Substitutions in an antibody Fv against a Spiroplasma DUF559 protein

The surface covered by this antibody is largely helical. It takes in the target's N-terminus and the helix that follows, a short stretch in the middle of the chain, and a helical patch nearer the C-terminus. The target is a DUF559 domain-containing protein from Spiroplasma, possibly just one domain of it. All structures and binding effects here are model predictions, and experiments might show something different.

Target sequence: MDSILEEEIYTQLKKHLNGERFEIIPQVKQSGFRIDLGIKDKTTGNFVLLIECDGHTYHSKPMYRARDIWRQSILESNGWKFERISLLQWWKGNQNKVIERVLKKIETLS

Starting Fv: VH: EVQLQQSGTVLARPGTSVKMSCKASGYTFTDNRIHWVKQRPGQGLEWIGSINPFIDRTNYKQKFKGKAKLTAVTSASTAYMEVNSLTNEDSAVYYCTRLNSGALLDYWGQGTLVTVSA VL: DIQMTQTTSSLSASLGDRVTIGCRASQDLEIFLNWYQQKPDGAVRLLIYYADELQSGVPSRFSGSGSGTHFSLTISNLEQEDIGTYFCHQNIDHVSTFGSGTKLEIK

Co-folded model of the target and the binder:
Amino acid sequence: MDSILEEEIYTQLKKHLNGERFEIIPQVKQSGFRIDLGIKDKTTGNFVLLIECDGHTYHSKPMYRARDIWRQSILESNGWKFERISLLQWWKGNQNKVIERVLKKIETLS
Amino acid sequence: EVQLQQSGTVLARPGTSVKMSCKASGYTFTDNRIHWVKQRPGQGLEWIGSINPFIDRTNYKQKFKGKAKLTAVTSASTAYMEVNSLTNEDSAVYYCTRLNSGALLDYWGQGTLVTVSA
Amino acid sequence: DIQMTQTTSSLSASLGDRVTIGCRASQDLEIFLNWYQQKPDGAVRLLIYYADELQSGVPSRFSGSGSGTHFSLTISNLEQEDIGTYFCHQNIDHVSTFGSGTKLEIK
């Protein structure tokens, strides 16, 4: 885990996910890209959701945003499902709502 | 009320180790990271590292890797820091502080003074 | 590591003055810059978080501004109890950083 944001999200997901069924894998490598977190369904061996934790260099720079859009678009065209969580959503927003959204998406996709 | 109570002053000889404690109360210990900060006499605050007691994960500033060791005992709601191979440069006040959910250091211990002398 | 620069190491001011303390970051912090006060006895407290938000229990004469890489802390109507050292701080990656501090003295 490369940031405090990533570790906090990992920690909250670990508290709320069914650890017998799901495993949270940091630093997932997929299609030549590295993804912050992946949610693996242990019963199928497949990732059901990839999660990007958008850290301190992400937001206002057009080139970083464009690169991230392209990267996610490539992975989504290959069938991968994504969530993005920003510093603003997490620290100034409602963390419980973010976790609820992620948990519901995992439930729907599994 | 959240409180962080640190262990008392240490007089140590060069080449030895010191282990200091930070006992937390007033909240669920595993809900928050504990950060450690060094301050030499007349100097600023220097971050050493942090421990996440829920997942038992530590992070260190590079210069303190191998020099400081952070641990936690959740049953005692206590974080510890051990500083090894003490030299005069380790003479400082050491603070523990709690990271809240907004990534803010909202409560601070009173500090532990460590004096290293021959 | 993200470097935090406070170019003014100390300043001296009179009661009732308005003082401004600057902080520069080596990387874009957006709004995620905090200010801490250390009293002469060593006690540390949070003053301002997310660049401009006032912590509970902190007098309204304290204010913060800035974003990105340039930030400032302003103390209006300076009081005797404001003596101390002021640190800017970032905590957006695994390596937390404090500025070198600005010591405030009252003439």

Numbering is sequential along each chain. Antibody residues are marked heavy or light, and unmarked residues belong to the target. Each mutant is made from, and compared with, the best design so far, called the incumbent.

Heavy L99F with light N91Q is predicted to be advantageous. In CDR-H3, heavy Leu99 only grazes the target's Ile4 and Glu8, whereas phenylalanine packs against both and reaches Trp91. Light Gln91 also settles against Ile4, which the shorter asparagine hardly touches. Fuller burial of Ile4 probably outweighs a lost hydrogen bond from heavy Asn59 to Glu7, though neither substitution can be credited alone. This mutant becomes the incumbent.

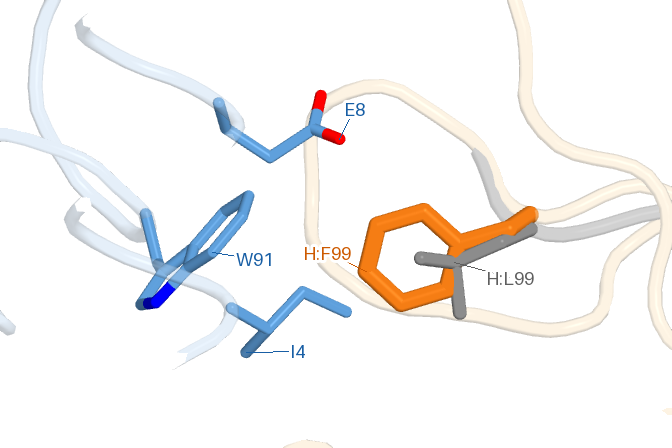
Heavy L99F beside Ile4, Glu8 and Trp91, with the old side chain gray, the new one orange and target residues blue. Dashes in these pictures mark polar contacts in a single prediction; a bond that most other predictions lack is treated as absent in the text.

Heavy F54Y is predicted to be tolerated. The CDR-H2 phenylalanine lies against Thr11, Lys14 and Lys15, and tyrosine keeps Thr11 and Lys15 while losing Lys14. Either ring can rest on a lysine's hydrocarbon stem, and the added hydroxyl brings no evident benefit. The incumbent stands.

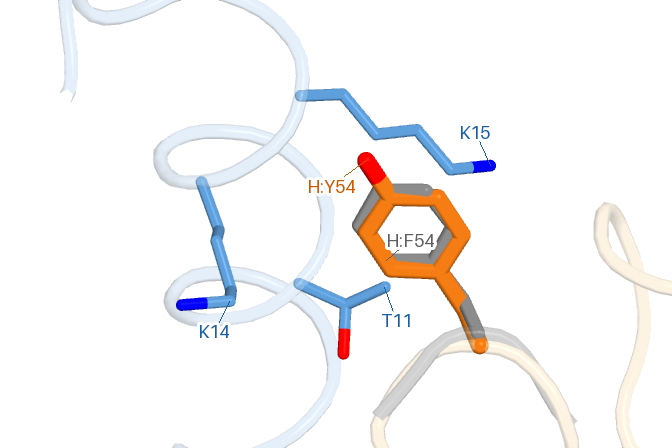
Heavy F54Y with target Thr11, Lys14 and Lys15.

Light H94F leaves the prediction about the same and is not kept. The CDR-L3 histidine hydrogen-bonds to the backbone of Ser3 and Ile4 and packs on these residues and Glu7. Phenylalanine cannot make those bonds, but retains the packing and extends it to Asp2, which may compensate.

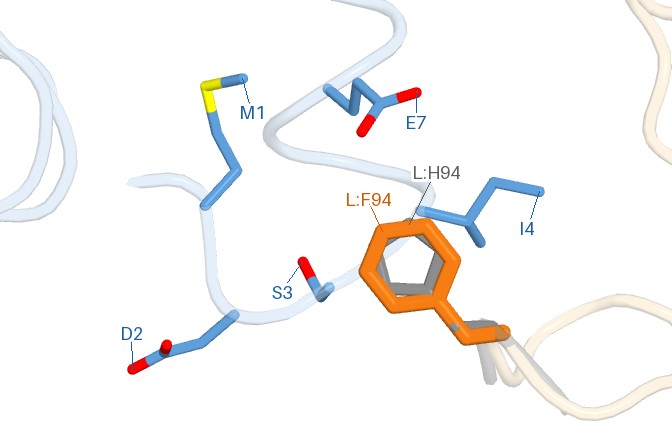
Light H94F with target Met1 to Ile4 and Glu7.

The prediction for heavy A103G is advantageous. Removing the methyl group nearly ends this CDR-H3 residue's contact with Trp91, and heavy Phe99 also loses that contact. In exchange, light Tyr50 packs on Trp91 and light Ile92 on Leu87. Glycine perhaps leaves room for the light chain to sit more snugly on this hydrophobic patch. The mutant is the new incumbent.

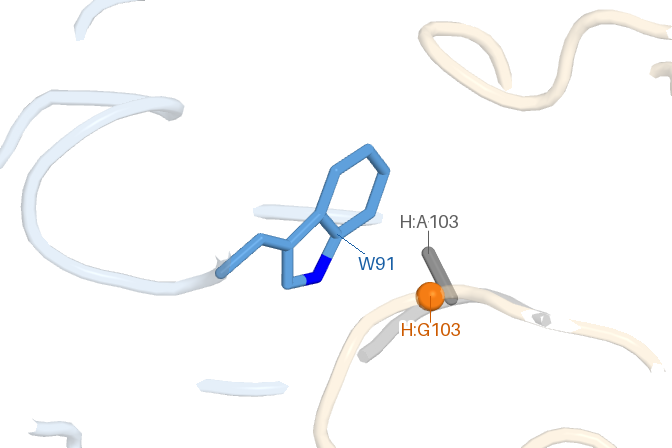
Heavy A103G with target Trp91.

Heavy G102F with light E30N/I92W is predicted to be damaging. Heavy Phe102 touches Trp91 as faintly as glycine does, and light position 30 remains marginal. Light Trp92 keeps Leu87 but trades His56 for Thr57, while nearby light His94 loses its bond to Ser3 and its packing on Glu7. The bulky indole may displace CDR-L3, although the other substitutions could contribute.

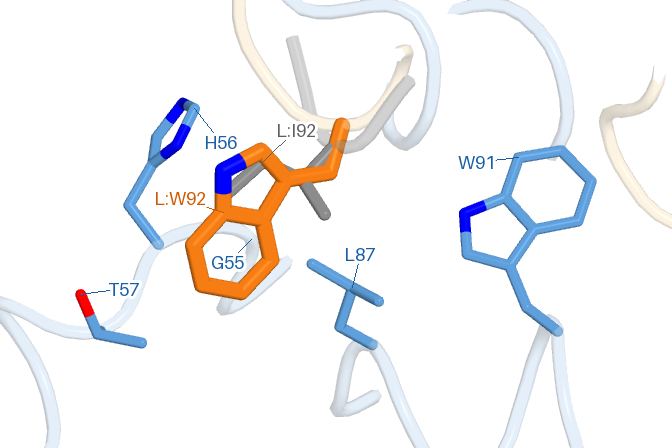
Light I92W with target Gly55, His56, Thr57, Leu87 and Trp91.

Light Q55H is tolerated in the model, with no gain over the incumbent. Neither side chain at this CDR-L2 position makes lasting contact with the target. A hydrogen bond appears between heavy Arg57 and the Met1 backbone, to no apparent effect.

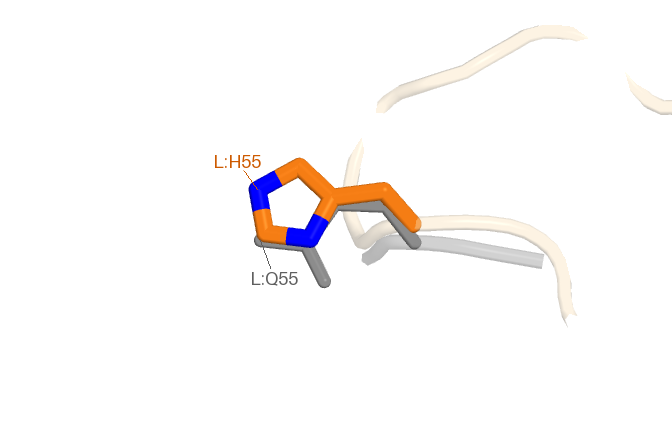
Light Q55H, with no target residue near enough to draw.

For light V95P, the predicted effect is damaging. Neither valine nor proline holds a steady target contact, but the adjacent light His94 loses its Ser3 hydrogen bond and its packing on Glu7. Proline restricts backbone geometry, so it probably acts indirectly by reshaping CDR-L3.

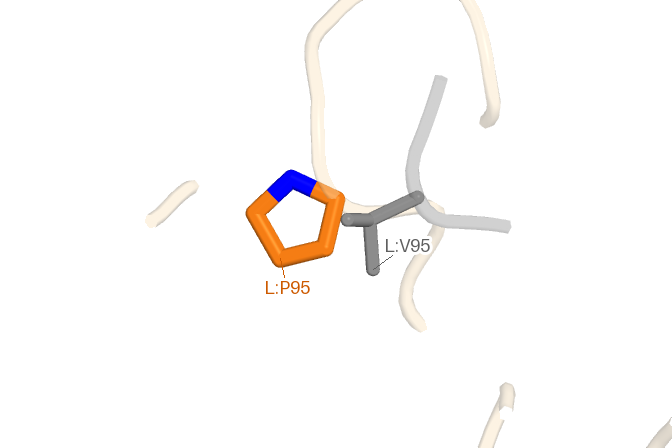
Light V95P, with no target residue near enough to draw.

Light H94V is predicted to be tolerated, and the incumbent stays. The smaller valine packs on Asp2 and Ser3, giving up Ile4, Glu7 and the hydrogen bond to Ser3. New packing of heavy Arg33 on Glu8 and heavy Phe99 on Trp91 may offset this. The histidine's contacts are evidently dispensable, so their loss alone is unlikely to explain the proline result.

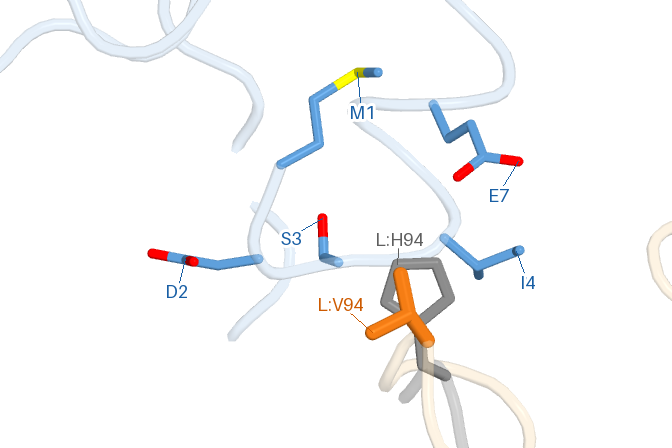
Light H94V with target Met1 to Ile4 and Glu7.

Heavy I55N with light D28L/E30D is expected to be severely damaging. Heavy Ile55 packs on Glu7 and Tyr10, but asparagine leaves both and merely brushes Thr11. Heavy Arg33 also loses its packing on Glu7, and heavy Asn52 its hydrogen bond there. In CDR-L1, light Leu28 exchanges packing on Ser60 for a backbone bond to Thr57, and light Asp30 has no stable contact. Loosening around Glu7 is a plausible cause, though the substitutions are not separated.

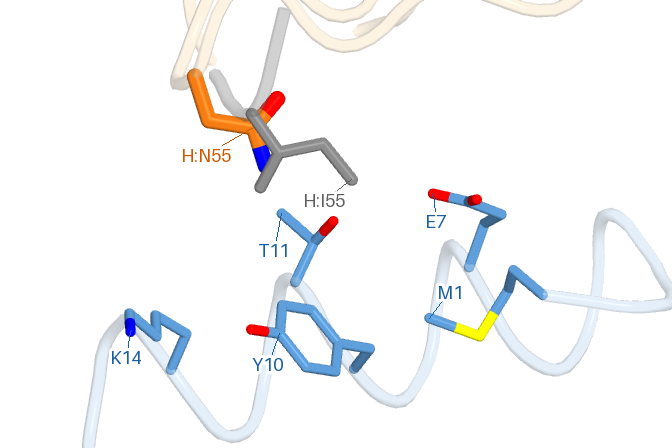
Heavy I55N with target Met1, Glu7, Tyr10, Thr11 and Lys14.

Heavy F54R/G103D is also severely damaging in prediction. The complex cannot be modelled reliably, so the new contacts are unknown. Chemistry suggests two difficulties: arginine brings positive charge to where the ring lies against Lys14 and Lys15, and aspartate puts a carboxylate beside hydrophobic Trp91.

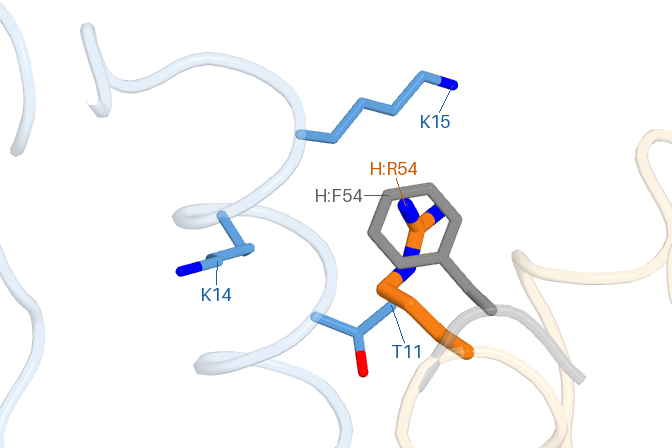
Heavy F54R with target Thr11, Lys14 and Lys15.

Heavy G103Y with light I92N is predicted to be highly damaging. Heavy Tyr103 gains packing on Ile4 and Trp91, but light Tyr50 loses Trp91, heavy Ile55 loses Tyr10, and heavy Asn52 loses its bond to Thr11. Light Asn92 gives up isoleucine's hold on Leu87 and scarcely reaches His56. A large ring may wedge the partners apart, and a polar amide is a poor match for leucine. Either or both could be responsible.

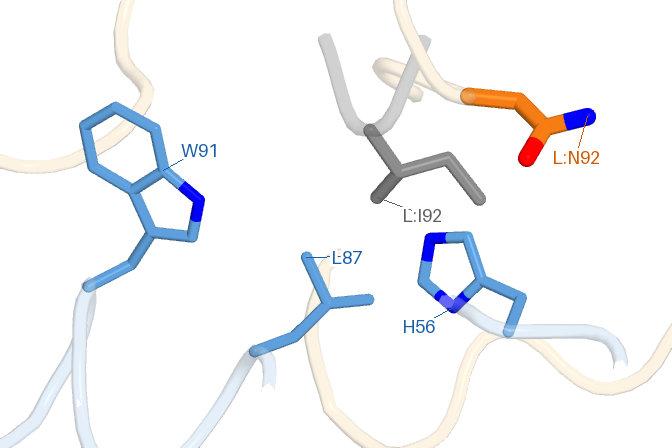
Light I92N with target His56, Leu87 and Trp91.

A damaging result is predicted for heavy F99L with light I92L. Heavy Leu99 keeps Ile4 but not Glu8, and light Leu92 keeps Leu87 but not His56. Heavy Arg33 also loses its salt bridge to Glu8 and its packing on Glu7. Both replacements are hydrophobic, which suggests that size and shape matter at one or both sites.

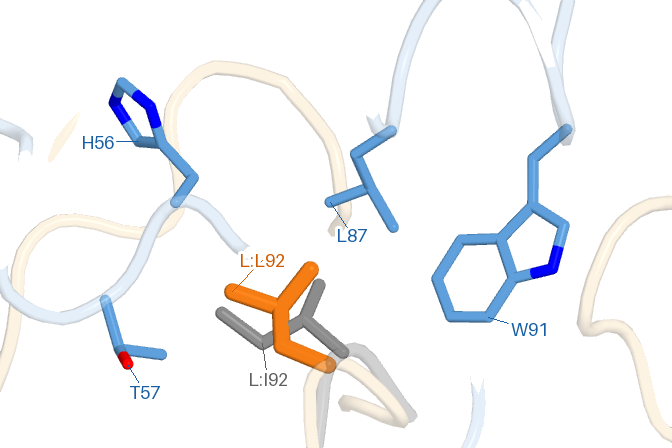
Light I92L with target His56, Thr57, Leu87 and Trp91.

Heavy I55P/S101L with light F32L is predicted to be severely damaging. No dependable binding arrangement emerges, so only the old contacts can be described. Heavy Ile55 covers Glu7 and Tyr10, the heavy Ser101 backbone bonds to Gln95, and light Phe32 spans Leu87, Leu88 and Trp91. Proline could distort CDR-H2, and leucine offers less surface than the light chain's ring, but the blame cannot be apportioned.

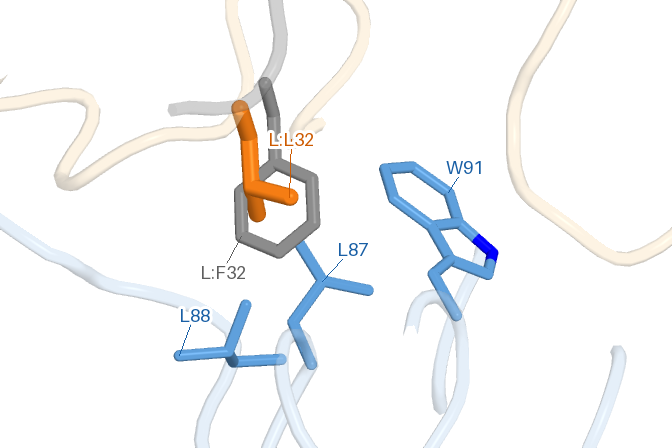
Light F32L with target Leu87, Leu88 and Trp91.

Light D28S makes little predicted difference and is not adopted. Aspartate packs on Ser60, whereas serine just skims His56. This peripheral contact and its negative charge seem to contribute little.

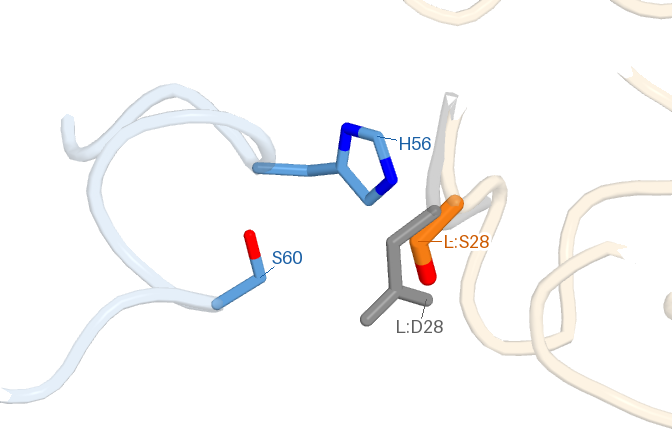
Light D28S with target His56 and Ser60.

Heavy N52I/N59T/S101G is damaging according to the model. Heavy Asn52 hydrogen-bonds to Glu7 and Thr11, but isoleucine can only pack on Glu7, and heavy Arg33 and Ile55 lose their packing there. Heavy position 59 stays marginal. Heavy Gly101 keeps the backbone bond to Gln95 and adds one to Trp91. Loss of the amide at heavy position 52 is therefore the likeliest explanation, though it is not tested alone.

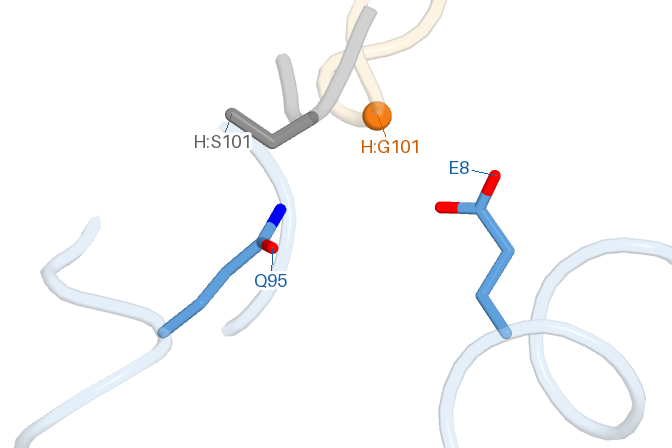
Heavy S101G with target Glu8 and Gln95.

Heavy R33K/G102L with light H94F is predicted to be tolerated, leaving the incumbent in place. In CDR-H1, lysine loses arginine's packing on Ile4 and Glu7 but preserves the salt bridges to Glu7 and Glu8, suggesting that charge is the important feature. Heavy Leu102, like glycine, hardly meets Trp91. Light Phe94 packs only on Ser3, without histidine's hydrogen bond.

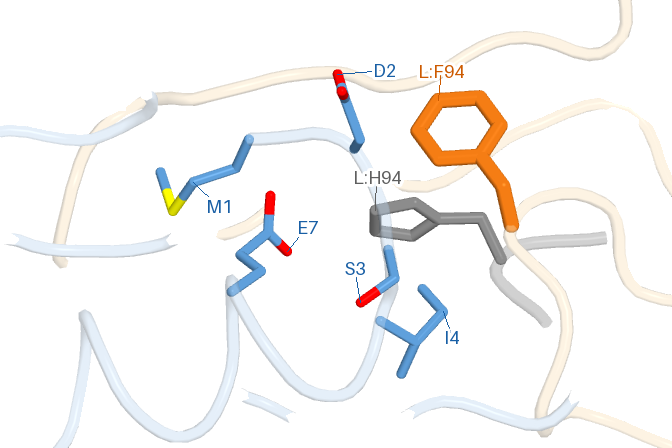
Light H94F with target Met1 to Ile4 and Glu7.

Heavy R33K with light Q55H/H94Q is predicted to be advantageous. Heavy Lys33 again keeps the salt bridges, and light His55 stays clear of the target. Light Gln94 retains the Ser3 backbone bond and the packing on Ser3 and Ile4, and its flexible amide now hydrogen-bonds to Glu7. The heavy Ser101 backbone also gains a bond to Trp91. Since the other two substitutions appear in tolerated mutants, the glutamine is a plausible source of the gain, but the combination may be needed. All three pass into the new incumbent.

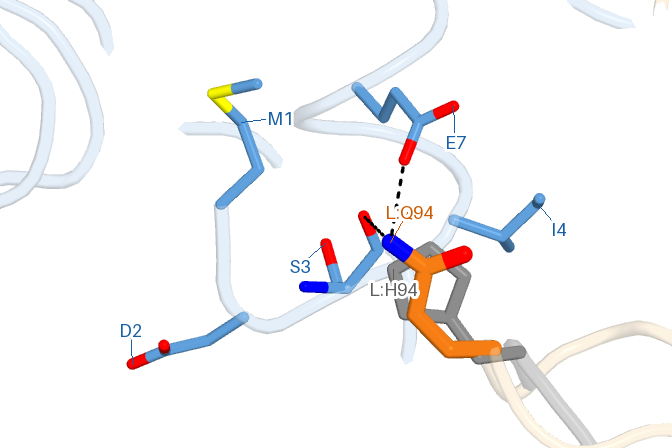
Light H94Q with target Met1 to Ile4 and Glu7.

Heavy T30V/I55D is predicted to be damaging. Valine loses threonine's faint contact with Lys15. Aspartate abandons isoleucine's packing on Glu7 and only grazes Tyr10, and the bond from heavy Ser101 to Trp91 disappears. A carboxylate near Glu7 is probably repelled, besides providing little nonpolar surface.

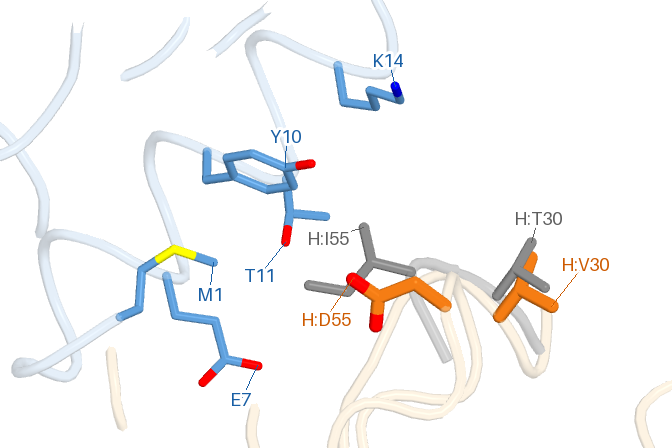
Heavy T30V/I55D with target Met1, Glu7, Tyr10, Thr11 and Lys14.

The best design overall carries heavy R33K/L99F/A103G and light Q55H/N91Q/H94Q. It is predicted to be far better than the starting Fv, and its interface is modelled with confidence.

Final Fv: VH: EVQLQQSGTVLARPGTSVKMSCKASGYTFTDNKIHWVKQRPGQGLEWIGSINPFIDRTNYKQKFKGKAKLTAVTSASTAYMEVNSLTNEDSAVYYCTRFNSGGLLDYWGQGTLVTVSA VL: DIQMTQTTSSLSASLGDRVTIGCRASQDLEIFLNWYQQKPDGAVRLLIYYADELHSGVPSRFSGSGSGTHFSLTISNLEQEDIGTYFCHQQIDQVSTFGSGTKLEIK

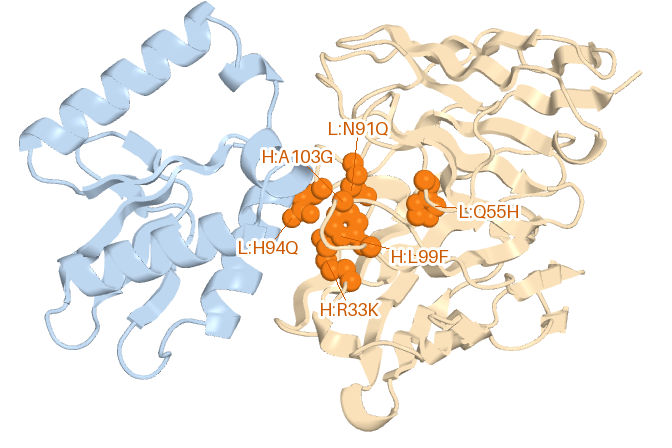
The final complex, with the target pale blue, the antibody pale orange and side chains that differ from the start as orange spheres.

On the target's N-terminal helix, the predictions favor positive charge and hydrogen-bond donors around the glutamates. Heavy position 33, as lysine or arginine, pairs with Glu7 and Glu8, while heavy Arg57, heavy Asn52 and light Gln94 also engage Glu7. Light position 94 accepts several side chains, with glutamine present in the best design. Nonpolar packing completes this face: heavy Phe99 on Ile4, heavy Ile55 on Tyr10, and an aromatic ring at heavy position 54 against Thr11 and Lys15, the latter also paired with heavy Asp31.

At Leu87, Leu88 and Trp91, the predictions favor hydrophobic cover from light Phe32, Tyr50 and Ile92, with glycine at heavy position 103. Light Glu53 meets Lys92 at the edge, and the heavy Ser101 backbone bonds to Trp91 and Gln95. They disfavor proline at light position 95 and, on the evidence of combined substitutions only, polar residues or proline at heavy position 55, bulk or charge at heavy position 103, positive charge at heavy position 54, and replacement of heavy Asn52 or light Ile92.